Tuning a nanobody against an ACT domain-containing protein

The target, an ACT domain-containing protein from Eubacteriales: MYIDQISVFVENKTGRLAGIMEVLNKAGIDIRAMTIADTADFGILRMIVDDTDKAIEALKADGCTAAVTKVIAFTIPDVSGALYNVMGKIHDCGINVEYMYSVMGKVAGRADIVIRVEDVEKASKVLIDNGVTLIEKKDLCK

The starting nanobody: DVQLVESGGGLVQPGGSLRLSCAASESIEDSDFMAWYRQGPGEQRELVAVIVGLSSAKYADSVKGRFTISRDNAKNMVYLLMSNLRPEDTAVYYCNRLGFSPWGQGTQVTVSS

The predicted pose of the binder on its target:
């Protein structure tokens, strides 16, 4: 089980991020999660949105360099050690996490985590087999 | 580990053309952002071109209209076609998968009469 994430190349120039937000706002897109990966000359804006196909079309029509990437989302109790335990299970199965970010969930006492891995099918199975609750896109930030 | 090896550099006269190649040790996915950078003498490394998918590309203003980035996923190759070369294009050129890939040794391009 995986969800679609949009990645957008962002030039390190004033107003570029705001321009992307305006494109999505005009297309009526709701951003469920986002993060920016820092680089020397640019950023990669990573987003999970309500309507991936509509968002990617709007971004490409505006001339953005963007792609869709498969990621895994899961929920954990918002308590000390919960993330460490899950990451330990993933590590023990030889799965490399390329990056991750957290999302402020609407459910008190729970944290939602997004991870990028090379093999989403294997990682999804490992997480489910170890009792980790995976999140579908419709439930992210619900 | 994805390793990227640049080749195709050389000495060329102003106005000339050159095609750089980048060979990846593992498969390149359509969703991967692939890029060419360059670093001139005493300069910081700068982004030259980026591509995602087959045709979604962006270029630095200094090379727009002269350089073309392309990719062949079946061959695990990325290319930079450089046309109308100028002395200021002299640099070591690097290929990278945007993210956390380490830098390769690069390929030297020298534009001189």
């Amino acid at each position: 089980m995986y969800i679609d994430q949009i990645s957008v190349f962002v030039e390190n120039k004033t107003g570029r991020l705001a321009g992307i937000m305006e494109v999505l706002n005009k297309a009526g897109i709701d951003i469920r999660a986002m993060t920016i990966a820092d680089t020397a000359d640019f950023g990669i804006l990573r987003m999970i949105v309500d309507d991936t196909d509509k968002a990617i079309e709007a971004l490409k029509a505006d001339g953005c360099t963007a792609a869709v990437t498969k990621v895994i989302a899961f929920t954990i109790p918002d308590v000390s050690g919960a993330l460490y335990n899950v990451m330990g299970k993933i590590h023990d199965c030889g799965i490399n996490v390329e990056y991750m970010y957290s999302v402020m969930g609407k459910v008190a006492g729970r944290a939602d985590i997004v991870i990028r891995v090379e093999d989403v099918e294997k990682a999804s199975k490992v997480l489910i087999d170890n009792g980790v609750t995976l999140i579908e896109k419709k439930d992210l930030c619900k | 580990d994805v390793q990227l090896v640049e080749s195709g550099g050389g000495l060329v006269q102003p106005g000339g053309s050159l095609r750089l190649s980048c060979a990846a040790s593992e498969s390149i996915e359509d969703s991967d952002f692939m890029a060419w950078y360059r670093q001139g003498p005493g300069e910081q490394r700068e982004l030259v071109a980026v591509i995602v998918g087959l045709s979604s590309a962006k270029y630095a203003d200094s090379v727009k209209g002269r350089f073309t980035i392309s990719r062949d996923n079946a061959k695990n190759m990325v290319y930079l076609l450089m046309s109308n070369l100028r002395p200021e294009d002299t640099a070591v050129y690097y290929c990278n998968r945007l993210g956390f890939s380490p830098w390769g040794q690069g390929t030297q391009v020298t534009v001189s009469s």

The site lies mostly on beta strands. The nanobody initially covers target Phe9 with Phe33 (CDR1), Leu47 (framework), Val50 and Lys58 (CDR2), and Leu98 (CDR3), while its Val52 rests on the target strand from Thr65 to Ala67. Numbering is sequential along each chain and follows no antibody scheme. All structures and outcomes here are computed, so experiments might tell a different story.

Each round makes replacements in the best nanobody so far, which I call the reference, and is judged against it.

Round 1 changes valine 52 to threonine and lysine 58 to asparagine, and predicted binding is stronger. Threonine is about the size of valine but adds a hydrogen bond to the backbone of target Ala66. Binder Asn58 still lies against target Phe9 and Glu11 and gains a backbone hydrogen bond to Thr65. Either new bond could help anchor CDR2 along the strand, and both replacements carry forward.

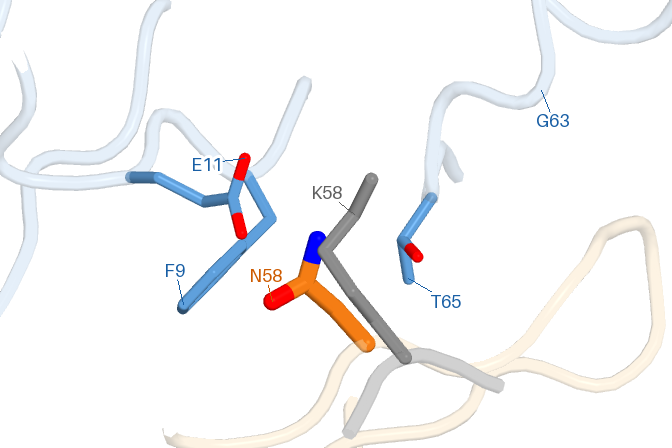
Lysine 58 to asparagine, with the old side chain gray, the new one orange, and target Phe9, Glu11, Gly63 and Thr65 blue. Only one of the repeated predictions is pictured each time, with dashes for its possible hydrogen bonds; the description keeps to bonds found in a majority of the models.

Round 2 tries leucine 54 to proline with serine 56 to phenylalanine. This is expected to be a far weaker binder. In the reference, the leucine rests on target Ala67 and the serine grazes Cys64 and Thr65, but the variant cannot be placed reliably. Proline may distort the loop, or the ring may not fit.

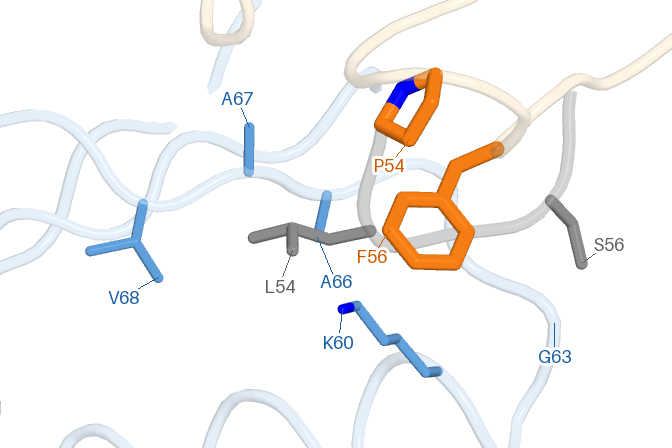
Leucine 54 to proline and serine 56 to phenylalanine, with target Lys60, Gly63, Ala66 and Ala67.

With arginine 97 to aspartate and leucine 98 to arginine in round 3, predicted binding is weaker. Position 97 loses its salt bridge to target Glu98, and position 98 leaves target Phe42 and brings a positive charge near Arg46. New contacts elsewhere, including a salt bridge from binder Asp32 to target Arg46, apparently do not compensate.

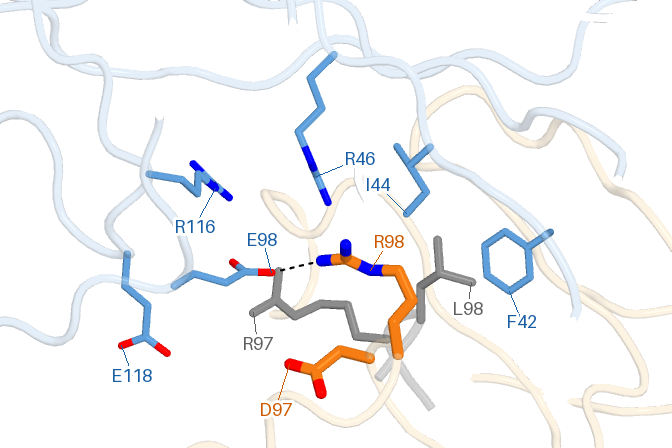
Arginine 97 to aspartate and leucine 98 to arginine, with target Phe42, Ile44, Arg46 and Glu98.

Round 4 takes phenylalanine 33 to serine, and predicted binding is much weaker. The ring spans two target strands, Ser7 to Phe9 and Thr65 to Ala67. A small polar side chain probably leaves that surface uncovered, and no dependable binding mode emerges.

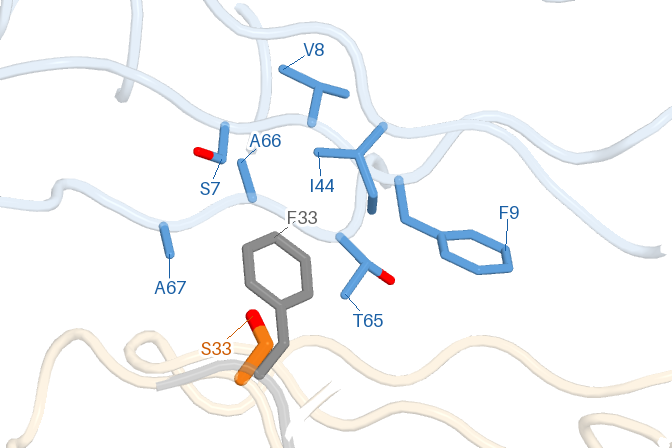
Phenylalanine 33 to serine, overlaid on the reference pose, with target Ser7, Phe9, Ile44 and Thr65.

Round 5, serine 56 to asparagine, gives what is expected to be a stronger binder. Where serine hardly reaches the target, asparagine hydrogen bonds to the backbone of target Lys60 and Cys64, sits against Gly63, and makes a backbone hydrogen bond to Thr65. An amide can both donate and accept hydrogen bonds, which likely suits this exposed main chain. Asn56 joins the reference.

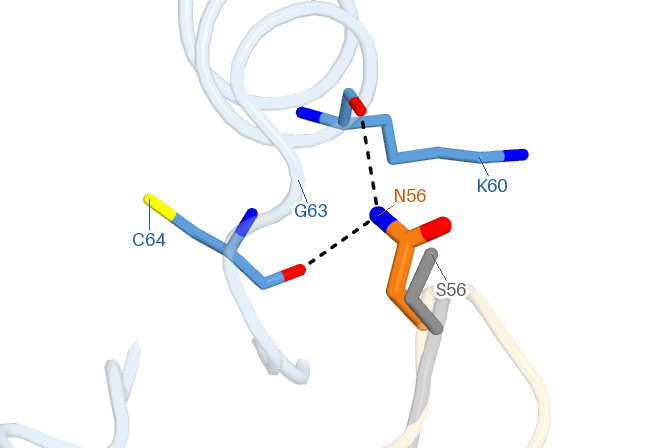
Serine 56 to asparagine, with target Lys60, Gly63 and Cys64.

In round 6, threonine 52 to phenylalanine makes predicted binding far weaker, and the modelled complex becomes uncertain. Phenylalanine has no hydroxyl to offer the backbone of target Ala66, and is probably too large for the space against Ala66 and Ala67.

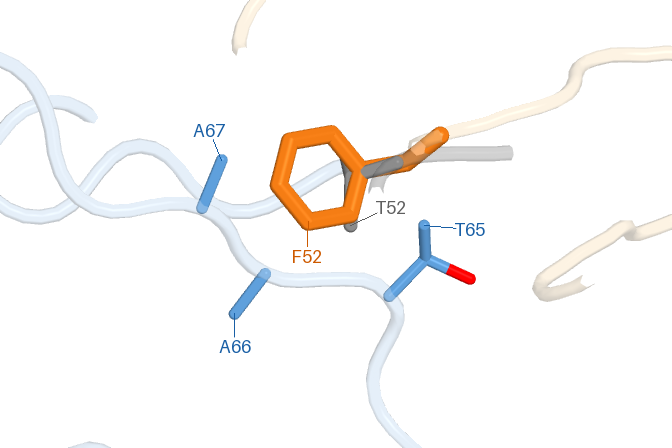
Threonine 52 to phenylalanine, with target Thr65, Ala66 and Ala67.

Round 7 changes asparagine 56 to glutamine, and predicted binding is weaker. Glutamine keeps the hydrogen bond to target Lys60 but loses those to Cys64 and Thr65, although it still touches both. The amide is the same, so the extra methylene presumably spoils the geometry.

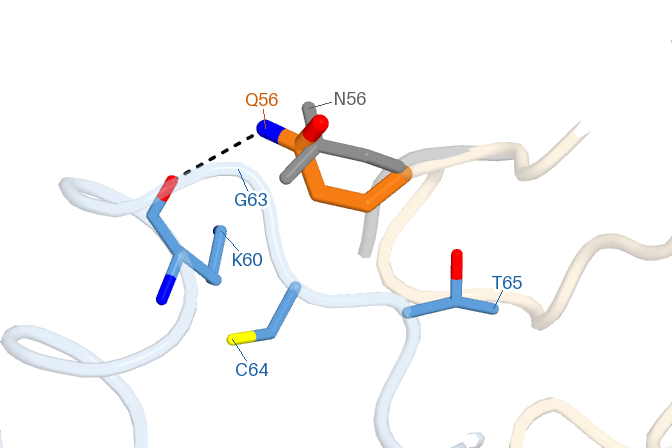
Asparagine 56 to glutamine, with target Lys60, Gly63, Cys64 and Thr65.

Round 8 pairs isoleucine 51 to leucine with threonine 52 to leucine. The result is expected to be a much weaker binder, with no trustworthy placement. The isoleucine only brushes target Thr65, whereas the threonine bonds to Ala66. That makes position 52 the likelier cause, though the pair does not isolate it.

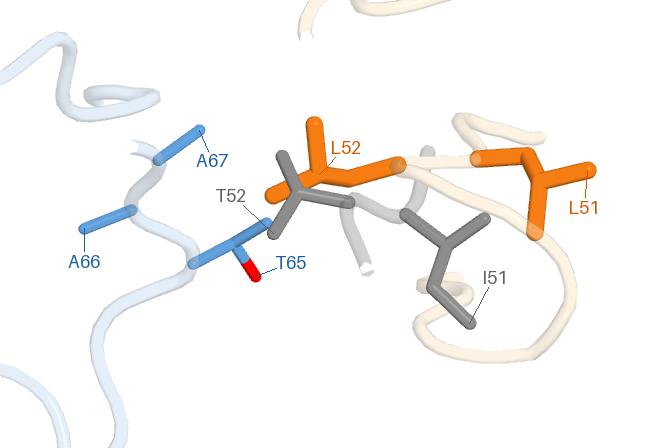
Isoleucine 51 to leucine and threonine 52 to leucine, with target Thr65, Ala66 and Ala67.

After aspartate 30 to tyrosine and valine 50 to phenylalanine in round 9, predicted binding is far weaker. The aspartate has only marginal contact with target Ala67, while the valine sits directly on Phe9. A ring at 50 could crowd that residue, but there is no reliable structure to confirm it.

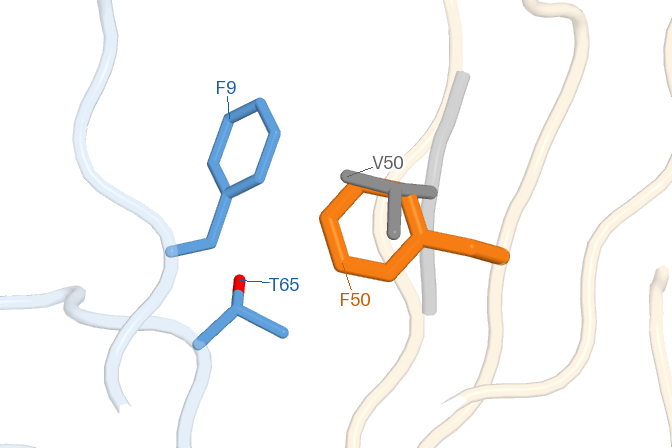
Valine 50 to phenylalanine, with target Phe9 and Thr65.

Round 10 changes phenylalanine 33 to isoleucine, and predicted binding is much weaker, with the nanobody's position unresolved. Hydrophobicity alone seems insufficient: a short, branched side chain probably cannot match the flat ring's reach across target Phe9, Ile44 and Thr65 to Ala67.

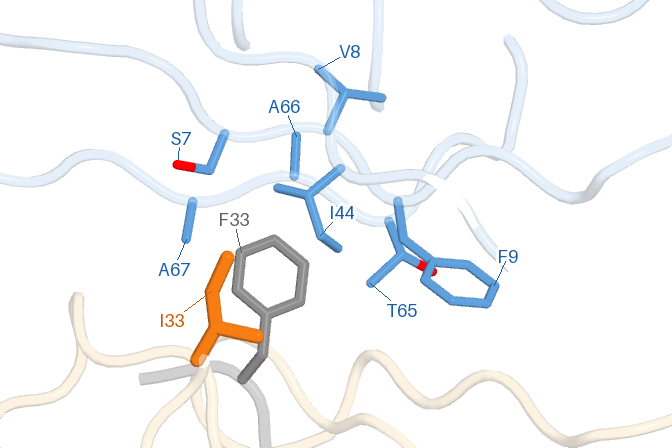
Phenylalanine 33 to isoleucine, with target Ser7, Phe9, Ile44 and Ala67.

Round 11 combines phenylalanine 33 to leucine with isoleucine 51 to threonine, and is expected to yield a far weaker binder. No convincing complex forms in the model. Losing the ring's broad contact would fit the earlier results at 33, though a polar residue at 51, near target Thr65, may also unsettle CDR2.

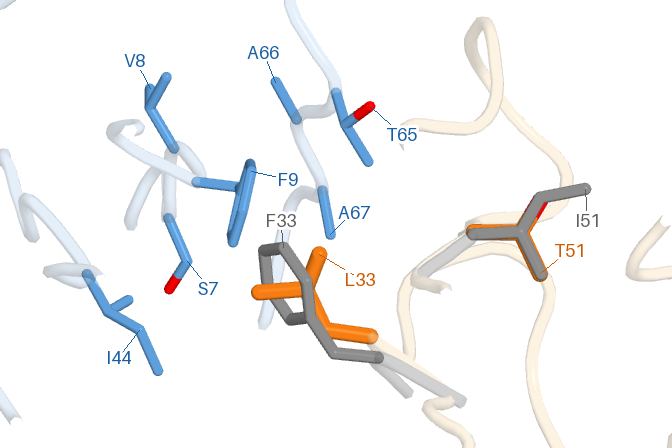
Phenylalanine 33 to leucine and isoleucine 51 to threonine, with target Phe9, Ile44 and Thr65.

Round 12 makes threonine 52 to isoleucine and serine 55 to proline its replacements, and predicted binding is far weaker. Isoleucine touches target Thr65 to Ala67 without the hydrogen bond, and binder Phe33 loses its hold on those same residues. Proline gives up the serine's faint contact with target Lys60. Added bulk or a stiffened loop may be levering the ring off the strand.

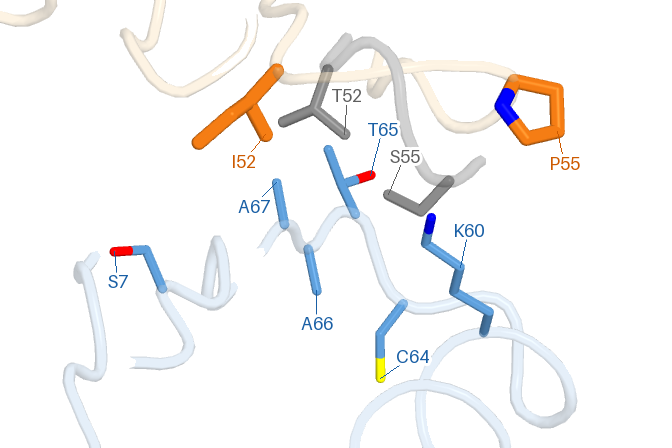
Threonine 52 to isoleucine and serine 55 to proline, with target Lys60, Thr65, Ala66 and Ala67.

In round 13, phenylalanine 100 to tryptophan leaves predicted binding essentially unchanged. The old ring skims target Arg46 and the new one skims Glu98, so neither seems to contribute much. The reference keeps phenylalanine.

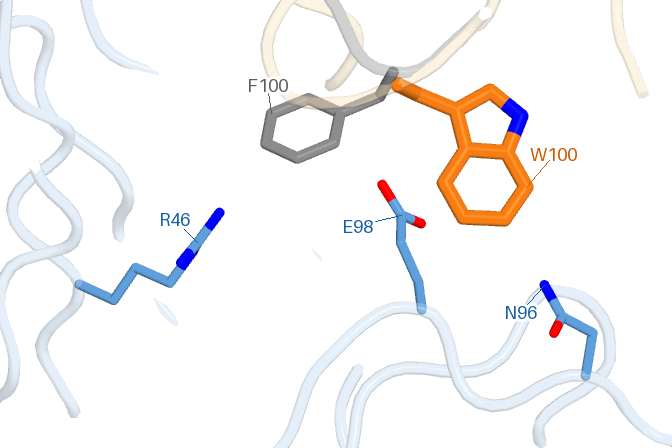
Phenylalanine 100 to tryptophan, with target Arg46, Asn96 and Glu98.

Round 14 tries phenylalanine 33 to tyrosine and asparagine 56 to tyrosine. Predicted binding is much weaker, and the arrangement of the complex is unclear. The added hydroxyl at 33 may fit poorly near target Phe9 and Ile44, while position 56 loses the amide that faces the backbone of Lys60 and Cys64. Either could be responsible.

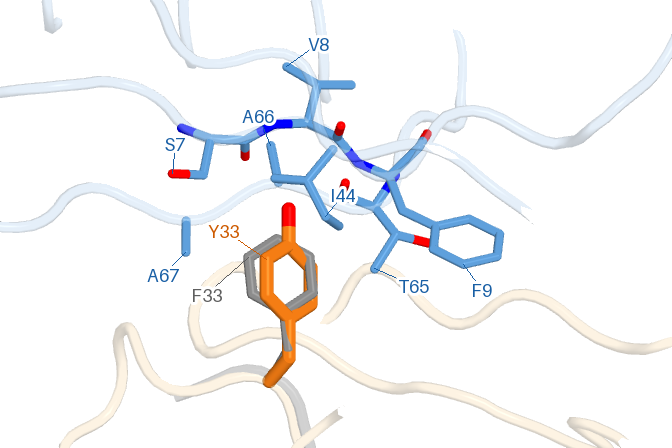
Phenylalanine 33 to tyrosine, overlaid on the reference pose, with target Ser7, Phe9, Ile44 and Thr65.

With glycine 99 to leucine in round 15, the nanobody is expected to be a stronger binder. Glycine makes no lasting contact, whereas leucine lies against target Phe42, and binder Phe33 picks up target Val8. Covering more of an aromatic side chain with a nonpolar one plausibly explains the gain. Leu99 is kept.

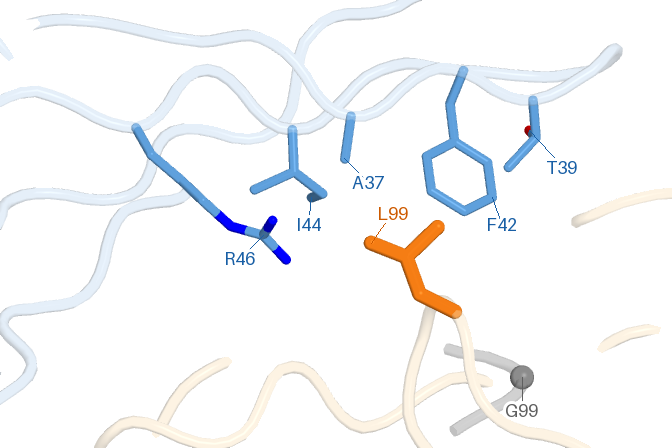
Glycine 99 to leucine, with target Ala37, Thr39, Phe42 and Ile44.

Round 16 changes leucine 54 to isoleucine and leucine 99 to lysine, and predicted binding is far weaker. Position 54 loses its backbone hydrogen bond to target Lys60, and position 99 trades target Phe42 for a salt bridge with Glu98. The nanobody shifts, breaking the bonds from its Thr52 and Asn56 to target Ala66 and Cys64. New charge pairing appears a poor exchange for those central contacts.

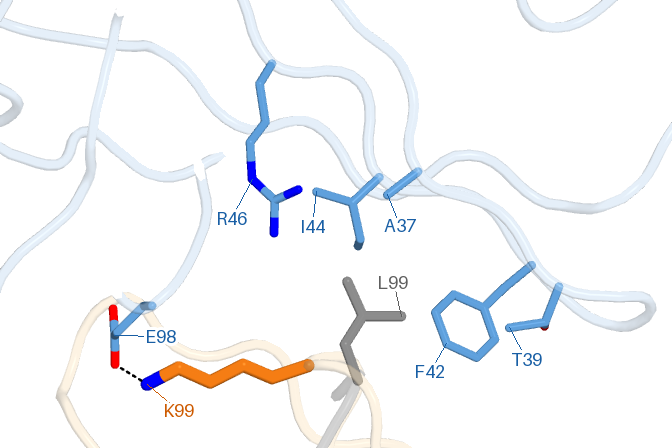
Leucine 99 to lysine, with target Phe42, Ile44, Arg46 and Glu98.

Round 17 pairs serine 31 to aspartate with alanine 57 to proline, and predicted binding is stronger. The serine's glancing contacts become a hydrogen bond to target Thr69 and a salt bridge with Arg116. Proline, like the alanine before it, scarcely meets the target, though it might steady CDR2. The contacts point toward the aspartate, but the two are not tested separately. Both carry forward.

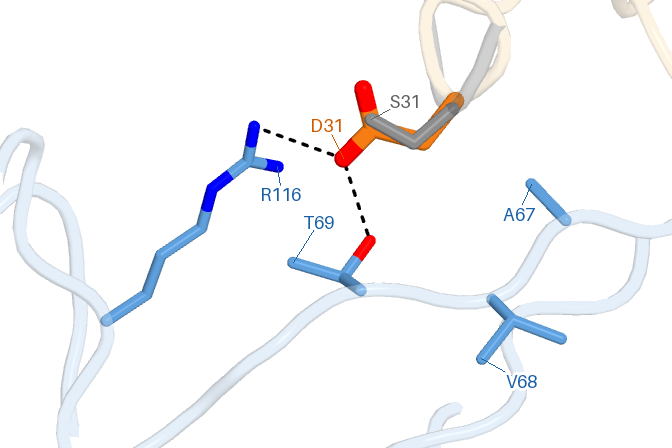
Serine 31 to aspartate, with target Ala67, Val68, Thr69 and Arg116.

The best design overall carries Asp31, Thr52, Asn56, Pro57, Asn58 and Leu99, and is expected to be a far stronger binder than the start, with a confidently modelled interface.

Its sequence: DVQLVESGGGLVQPGGSLRLSCAASESIEDDDFMAWYRQGPGEQRELVAVITGLSNPNYADSVKGRFTISRDNAKNMVYLLMSNLRPEDTAVYYCNRLLFSPWGQGTQVTVSS

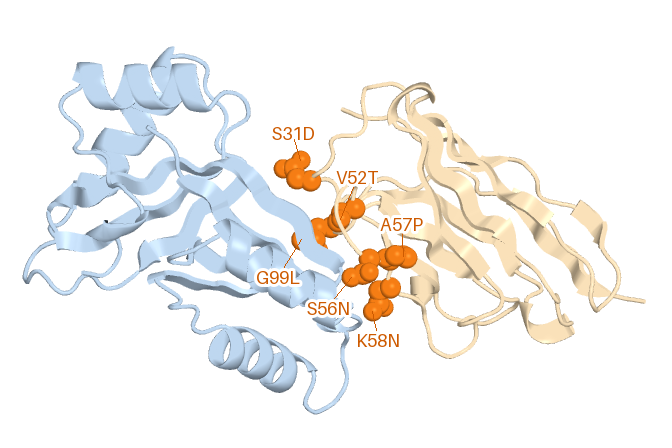
The final complex, with the target pale blue, the nanobody pale orange, and side chains that differ from the start as orange spheres.

For this target, the predictions favor a hydrophobic center bordered by hydrogen bonds to the backbone. At the center they favor phenylalanine at binder position 33, bridging two target strands, with binder Leu47 and Val50 against target Phe9. Along CDR2 they favor compact polar residues, Thr52, Asn56 and Asn58, bonding to target Lys60 and Cys64 to Ala66. At the edges they favor leucines at binder 98 and 99 over target Phe42, and aspartate at binder 31 facing target Arg116, introduced together with proline at 57.

They argue against small or aliphatic residues at binder 33, larger hydrophobic ones at 52, and even one extra methylene at 56. Positive charge at 98 or 99, proline at 54 or 55, and rings at 50 or 56 also look risky, although each is seen only alongside a second replacement.